Mutational analysis of a minibinder designed against a bacterial NUDIX hydrolase

The target, a bacterial NUDIX hydrolase, had the sequence MQTENFHPGLSIDCVIFGFHENELKVLLLKLKKDDRWALPGGFVEKDKDVDSEAVRVLKKRTGLDHIFLKQFHLFGDVDRIEPSHSDTMVKKGVIPPELKGWFDQRFVTVGYYALVEYSRVKAPTPDLTSERCDWRPLSDLPPMMLDHAQILKKAHQTLKKELNDQPIGLNLLPEHFTMPELQALYETVLEKSLDRRNFRRKMLSYDILIQTDLQRKGGAHKAPLLYKFDKEKYNNAILSGLQSGW

The 94-residue starting minibinder had the sequence SEAREEFDKVLDDLESGKMSKEEVKDLSKISDEINKFFKKTPGKTFEEQKELLYKNNPELRELFEKYGLKIEELSSQETNDYLWRLDELLDKVN

Predicted complex (target, then binder):
């Protein structure tokens, strides 16, 4: 790693949300020789755009490609730094001694988030500081490095606020789904119960769904109908906004 | 199970137009009362809400009995699926 090619004191961290088994999950890196976990993050080359570097870093650390990352916050508190972190990494052989000064810097970090299909994650090879990449439930996070738990919390809060005028589900659900499945996703993200009839009426009024005449196999004979998103109308709703919140 | 078969039959009759105007009105009332009850019990799980529904709603119990509907013999998933399908069909009929 040639540290002179990177912006000193600037990093990025990515919060990657997935939805599986009616749980909101986040993609985390298990640190080498440490019980703690970290967000997929990295550094920004001096001659590259920050948004482009976020995509590159995410691909390098997780194998995820072609992901739309949304920048949501700059984390710059002076007490973000963990004083002995670099010393510990050198002692444990995680980083060479010549990198200690780099990791001792006061970093500010740009937070990004994305919504990604649970099945897209490959098992990337170990890198300098991490040994594996796994989905972890947001409801039961492992111990986190630095302020990464706070970054996760802020990303989740941001997502909740955005649901007031943007839909979710296109990248988090299978192509075909029922209204109860879509409601479960919304309730899980919002952390609250929603009224069945109000949810159905409001969701249909957004005009982003295509009703099929199909029903899920293996369930009740008269199971709810399957829907899919109209991708063009869904993306237009993301850009133009929806009128009412949750 | 017998509870599934009875609920299926009610929904089939509704979908095919075999129900009278009075029967459609009864099914609409069932849906309305269940929805009102769930709004009054925020913070309870669906299983808790289903358990309390009969105890607190004697009029609704009579309607369930009239149509042979035994939601206590269905899983929470099955009950939720049937209630969603009922609402979908009532929207088409009304």
């Amino acid at each position: 790693m040639q540290t002179e090619n990177f912006h000193p004191g600037l990093s990025i961290d990515c919060v990657i949300f997935g939805f599986h088994e009616n749980e909101l999950k986040v993609l985390l890196l298990k640190l080498k020789k440490d019980d703690r976990w970290a967000l997929p993050g990295g550094f920004v080359e001096k001659d590259k755009d920050v948004d482009s570097e976020a995509v590159r870093v995410l691909k390098k650390r997780t194998g995820l490609d072609h992901i739309f990352l949304k920048q949501f916050h700059l984390f710059g508190d002076v007490d973000r730094i963990e004083p002995s972190h670099s010393d510990t990494m050198v002692k444990k052989g995680v980083i060479p001694p010549e990198l200690k000064g780099w990791f001792d810097q006061r970093f500010v970090t740009v937070g990004y988030y994305a919504l990604v299909e649970y099945s897209r994650v490959k098992a990337p090879t170990p890198d300098l500081t991490s040994e594996r990449c796994d989905w972890r439930p947001l409801s039961d996070l492992p111990p986190m490095m630095l302020d990464h738990a706070q970054i996760l919390k802020k990303a989740h809060q941001t997502l909740k606020k955005e649901l007031n005028d943007q839909p979710i589900g296109l990248n988090l659900l299978p192509e075909h789904f029922t209204m109860p499945e879509l409601q479960a996703l919304y309730e899980t993200v919002l952390e609250k119960s929603l009224d069945r009839r109000n949810f159905r009426r409001k969701m249909l009024s957004y005009d982003i769904l295509i009703q099929t005449d199909l029903q899920r196999k293996g369930g009740a004979h008269k199971a709810p109908l399957l829907y899919k998103f109209d991708k063009e109308k869904y993306n237009n709703a993301i850009l133009s906004g929806l009128q009412s919140g949750w | 199970s017998e509870a599934r078969e009875e609920f299926d039959k009610v929904l089939d009759d509704l979908e095919s137009g075999k129900m009278s105007k009075e029967e459609v009105k009864d099914l609409s009332k069932i849906s309305d009362e269940i929805n009102k009850f769930f709004k009054k019990t925020p913070g309870k799980t669906f299983e808790e809400q289903k358990e309390l529904l009969y105890k607190n709603n004697p009029e609704l119990r009579e309607l369930f009995e009239k149509y042979g509907l035994k939601i206590e013999e269905l899983s929470s998933q099955e009950t939720n699926d049937y209630l969603w399908r009922l609402d979908e069909l009532l929207d088409k009929v009304n």

The site on the target comprised helical residues, including M179, P180, R196, R197 and R200, flanked by loops at S193–D195 and A220–L225. The binder faced it with its first, second and fifth helices; residues numbered above 94 always belong to the target. All structures and binding outcomes here were predicted, and none rests on an experimental measurement.

The first variant combined D8Q and W84R. Binder D8 had rested against target H221 and K222, and W84 against M179, P180, R196, R200 and P224. In silico, the pair lowered affinity sharply, and no reliable pose emerged. An arginine was probably ill suited to a partly nonpolar pocket already bordered by arginines.

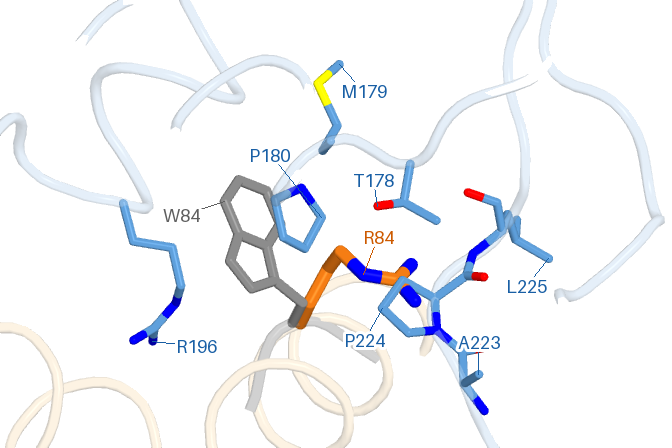
W84R overlaid on the earlier pose near M179, P180, R196 and P224, with the old side chain gray, the new one orange and target residues blue. Dashes in these pictures mark polar contacts in a single prediction; the text goes by what most predictions agree on, which may be fewer bonds.

The next variant carried S75E, L83F and R85Y. Loop residue S75 had no stable contact, L83 grazed R196, and R85 lay against K222, A223 and L225. The complex was predicted to form less readily. Y85 kept K222 and A223 but lost L225, a possible cost, while the other positions gained nothing.

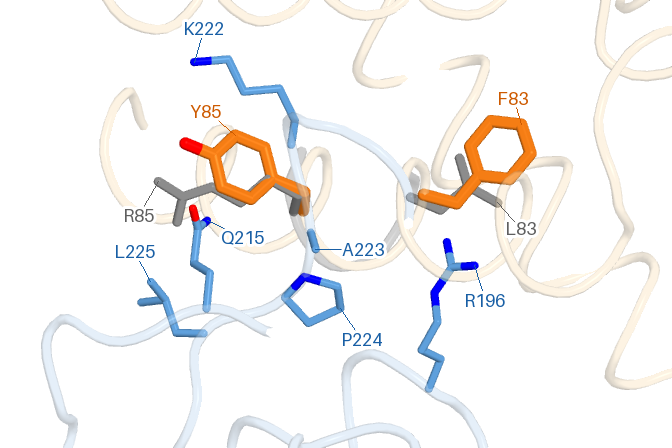
R85Y and L83F with target R196 and K222–L225.

L11Y, L83Y and D87N altered the leucines beside K222 and R196, and an aspartate salt-bridged to R196 and R197. Modeling suggested a large loss of affinity, with no dependable pose. Removing the charge between the arginines was a plausible cause, as was crowding by the tyrosines.

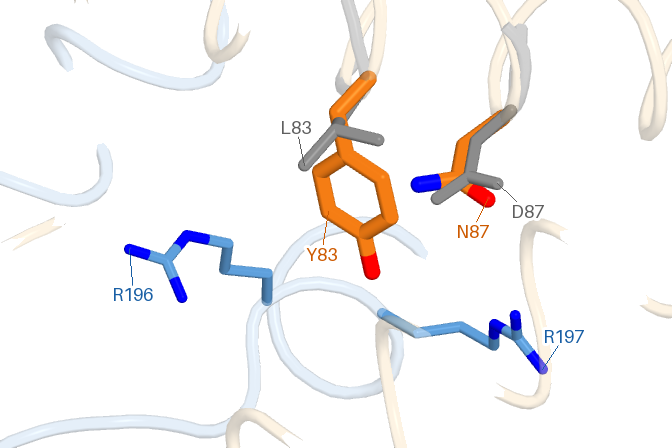
D87N and L83Y with target R196 and R197.

D8E and D87E lengthened the acids facing H221 and K222 and the arginine pair, while S31G removed a hydroxyl from a residue hydrogen-bonded to R197. Computed affinity was essentially unchanged, and the starting design was kept. E8 bonded to the H221 backbone and G31 reached R197 through its own backbone, but E87 bridged only R197. Gains and losses may have canceled.

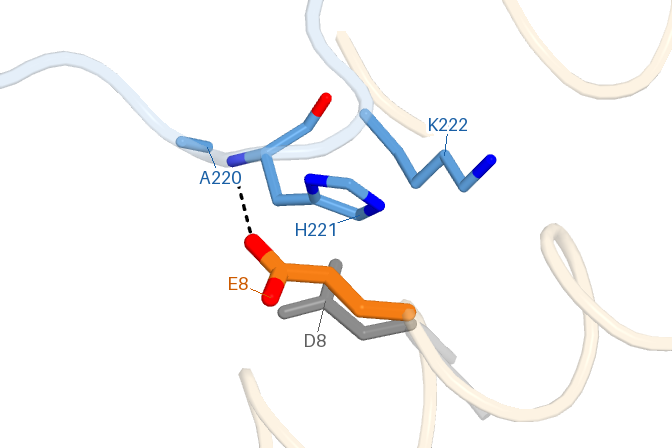
D8E with target A220, H221 and K222.

N80W enlarged a residue at the edge of P180, and W84E replaced the tryptophan in the pocket. The complex was expected to form far less readily, and the binder could not be placed with confidence. As with arginine, a charged chain at 84 probably could not substitute for the broad ring.

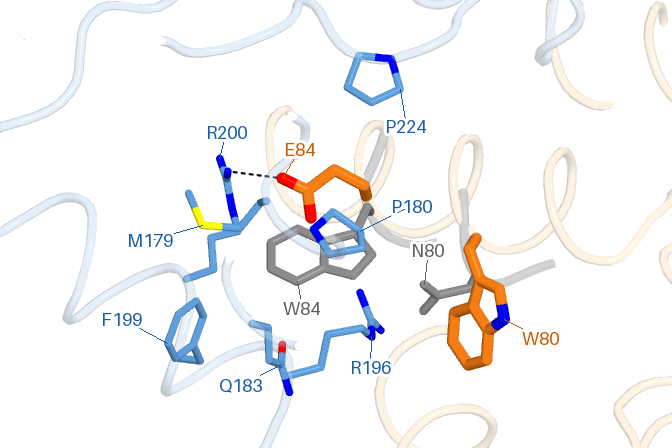
W84E and N80W with target M179, P180, R196 and R200.

S31Q, D32H and I34V changed the second helix, where S31 hydrogen-bonded to R197, D32 formed a salt bridge with it, and I34 brushed R196. Modeling indicated much weaker binding and left the pose unresolved. Loss of the acid or added bulk at 31 could have been responsible.

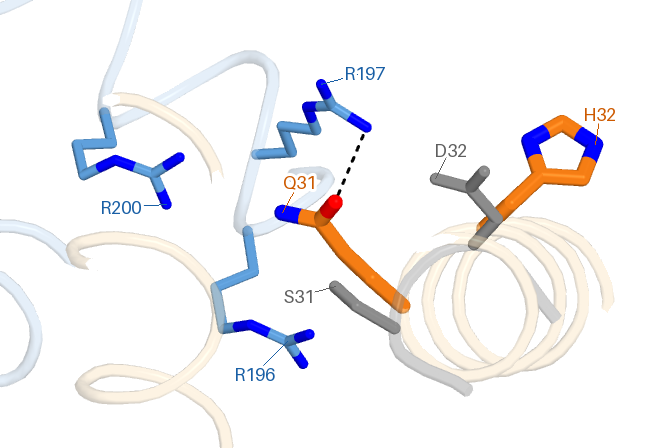
S31Q and D32H with target R196, R197 and R200.

D8N and N35D exchanged acid and amide at two sites: D8 had packed against H221 and K222, while N35 hydrogen-bonded to D195 and lay against R197. In silico, affinity rose, and this became the best design so far. N8 hydrogen-bonded to the backbone of A220 and K222, which suits an amide able to both donate and accept. That gain presumably outweighed placing D35 near the like charge of D195.

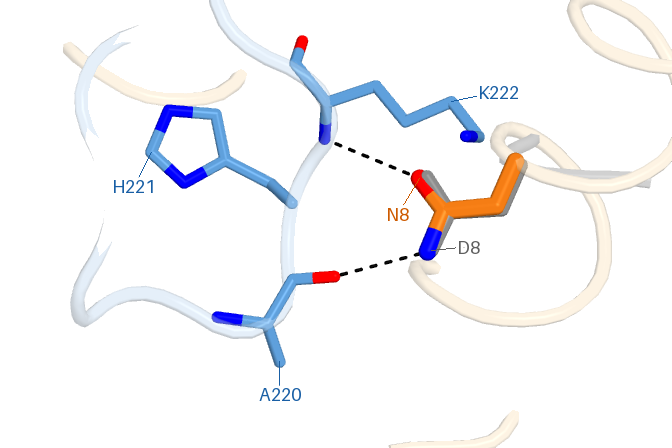
D8N with target A220, H221 and K222.

On this background, N8S, W84Y and D87E altered that amide, the pocket tryptophan and the aspartate then bridging R196. The complex was predicted to form less readily. S8 lost the backbone bonds, and Y84 bonded to Q183 but no longer reached F199. Salt bridges from E87 to R196 and R197 apparently did not compensate.

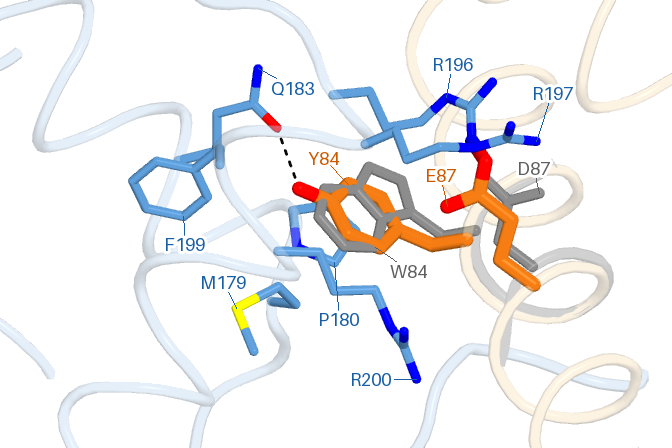
W84Y and D87E with target Q183, R196, R197 and F199.

Another variant combined R4W, R85N, D87W and D91Y. R4 had contacted A220 and H221, R85 had touched P224 and L225, and the aspartates had paired with R196 and R200. Modeling suggested a severe loss of affinity and gave no credible pose. Replacing acids with bulky rings probably disrupted pairing with the target's arginines.

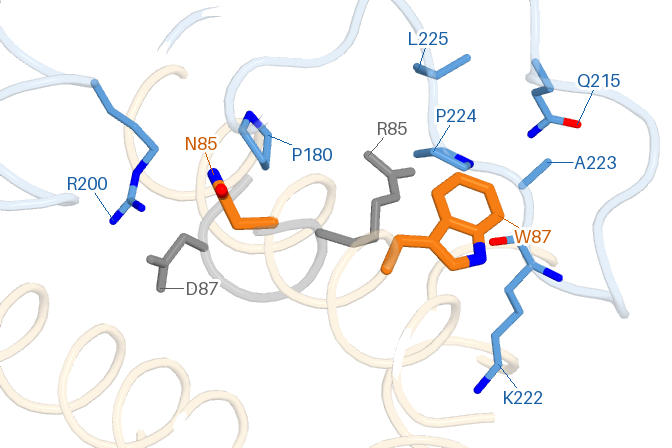
R85N and D87W with target R200 and K222–L225.

D35N and R85Y changed the acid near D195 and the arginine against P224 and L225. Computed affinity fell. N35 recovered its hydrogen bond to D195, and Y85 spread across Q215, K222, A223 and L225. These seemingly favorable contacts did not explain the decline.

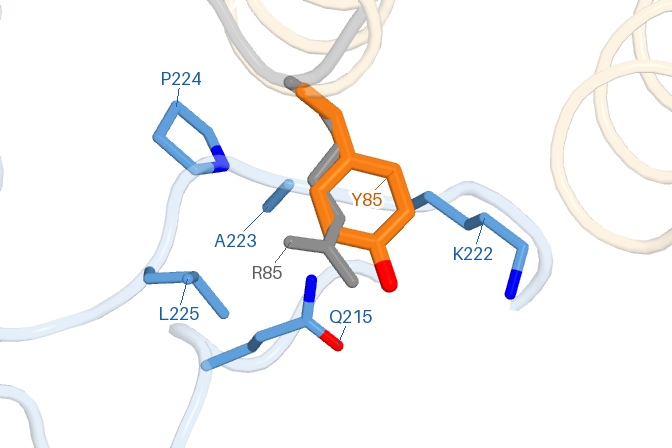
R85Y with target Q215 and K222–L225.

S31E, D32E, K39R and D87E came next. S31 had skimmed R196 and R197, while D32, K39 and D87 had formed salt bridges with R197, D195 and R196, respectively. The complex was expected to form less readily. E31 and E87 paired with target arginines, but E32 and R39 lost their bridges, suggesting that reach mattered as well as charge.

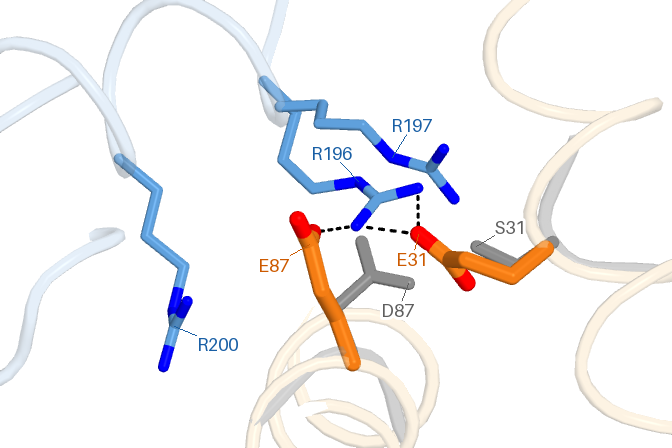
D87E and S31E with target R196, R197 and R200.

R4E reversed the charge beside A220 and H221, and D35N again neutralized the acid near D195. Modeling indicated a large drop in affinity. N35 bonded to D195, but E4 hardly reached H221, and binder E78 and D81 lost that histidine too. A loosened hold on this loop was the likely cause, despite a new bridge from E15 to K222.

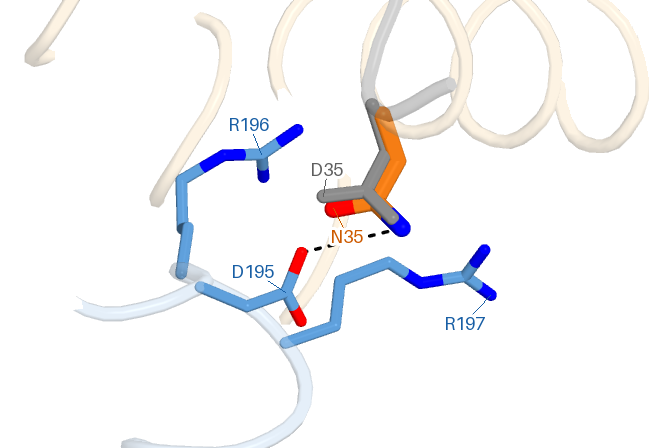
D35N with target D195, R196 and R197.

S28D, D35N and K39F changed a serine without lasting contacts, the acid near D195, and the lysine bridging D195. In silico, affinity increased, giving a new best design so far. D28 formed a salt bridge with R197, N35 bonded to D195 and the R196 backbone, and F39 packed on L194 and D195. Because D35N had also appeared in weaker variants, the benefit probably depended on its companions.

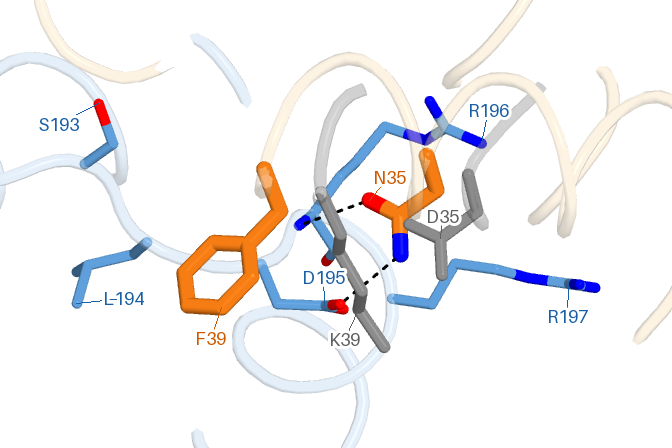
D35N and K39F with target S193–R197.

From this design, F39E and D87E replaced the ring on L194 and D195 and the aspartate bridging R196 and R197. The complex was predicted to form much less readily. E39 faced the like charge of D195, E87 traded its R197 bridge for one to R200, and N8 lost its backbone bonds. Since D87E had been tolerated in one combination, lost packing and repulsion at 39 seemed the likelier cause.

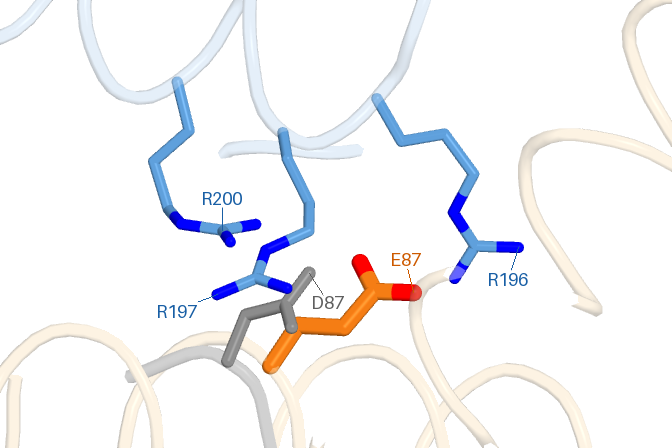
D87E with target R196, R197 and R200.

P42Q, Q77K, L83F and R85Y were then combined. Loop residue P42 had grazed S193, Q77 had no persistent contact, L83 brushed R196, and R85 lay against A223 and L225. Modeling suggested a gain in affinity, and the variant became the best design so far. Q42 hydrogen-bonded to S193, the F83 backbone bonded to R196, and Y85 covered Q215 and K222–L225, while K77 only skimmed H221. Binder E88 also gained a bond to Y227. L83F and R85Y had earlier featured together in a weaker variant, so any benefit from them appeared to depend on context.

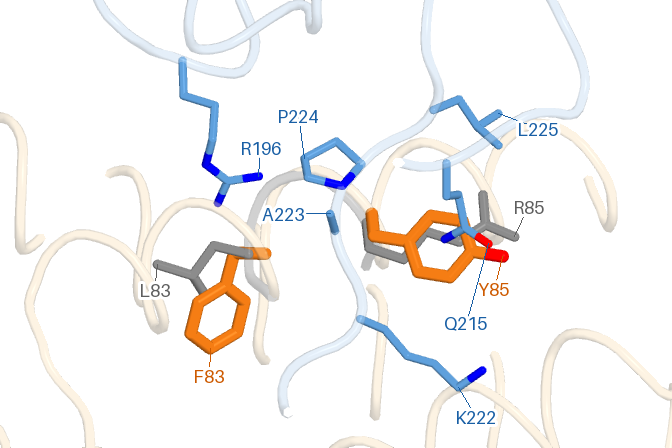
R85Y and L83F with target R196, Q215 and K222–L225.

S31L and Y85R replaced the serine bonded to R196 and R197 and the tyrosine lying along the loop. Computed affinity fell steeply. L31 merely packed on R197, N35 lost its bonds to D195 and the R196 backbone, and R85 touched only A223 and L225. Both the polar network and the loop packing thinned, and either could have contributed.

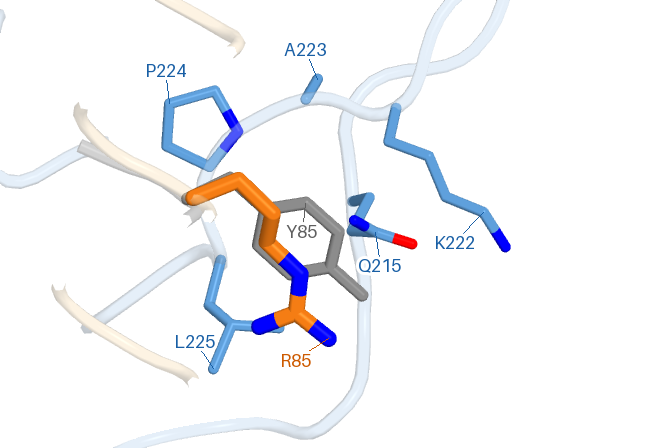
Y85R with target Q215 and K222–L225.

The best design overall therefore carried D8N, S28D, K39F, P42Q, Q77K, L83F and R85Y, with N35 restored. It was predicted to bind far better than the starting design, with a confidently modeled interface, and had the sequence SEAREEFNKVLDDLESGKMSKEEVKDLDKISDEINKFFFKTQGKTFEEQKELLYKNNPELRELFEKYGLKIEELSSKETNDYFWYLDELLDKVN

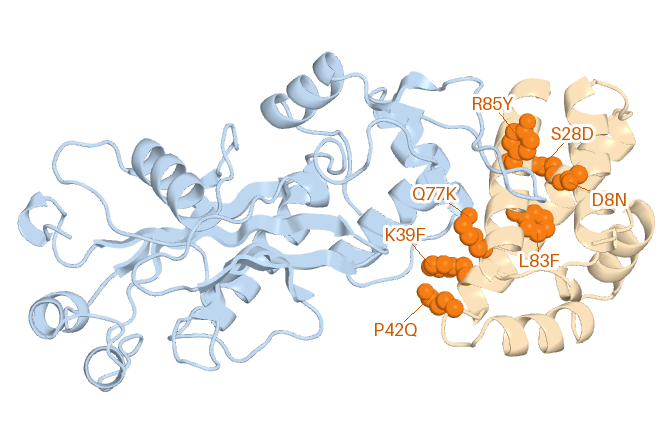
The final complex, with the target pale blue, the binder pale orange and side chains that differ from the start as orange spheres.

Taken together, the predictions favored a tryptophan at binder position 84, in the pocket around target M179, P180 and F199, and acids at 28, 32, 87 and 91 facing R196, R197 and R200. Small polar residues, S31 and N35, supplied hydrogen bonds to D195–R197. The A220–L225 loop was best served by R4, an amide at 8 for its backbone, an acid at 12 for K222 and, in the final context, a tyrosine at 85. The S193–D195 loop suited a phenylalanine at 39 and a glutamine at 42. Although no mutation was tested alone, the predictions argued against charged residues at 84, loss of the acids at 32 or 87, larger side chains at 31, and glutamate at 4 or 39.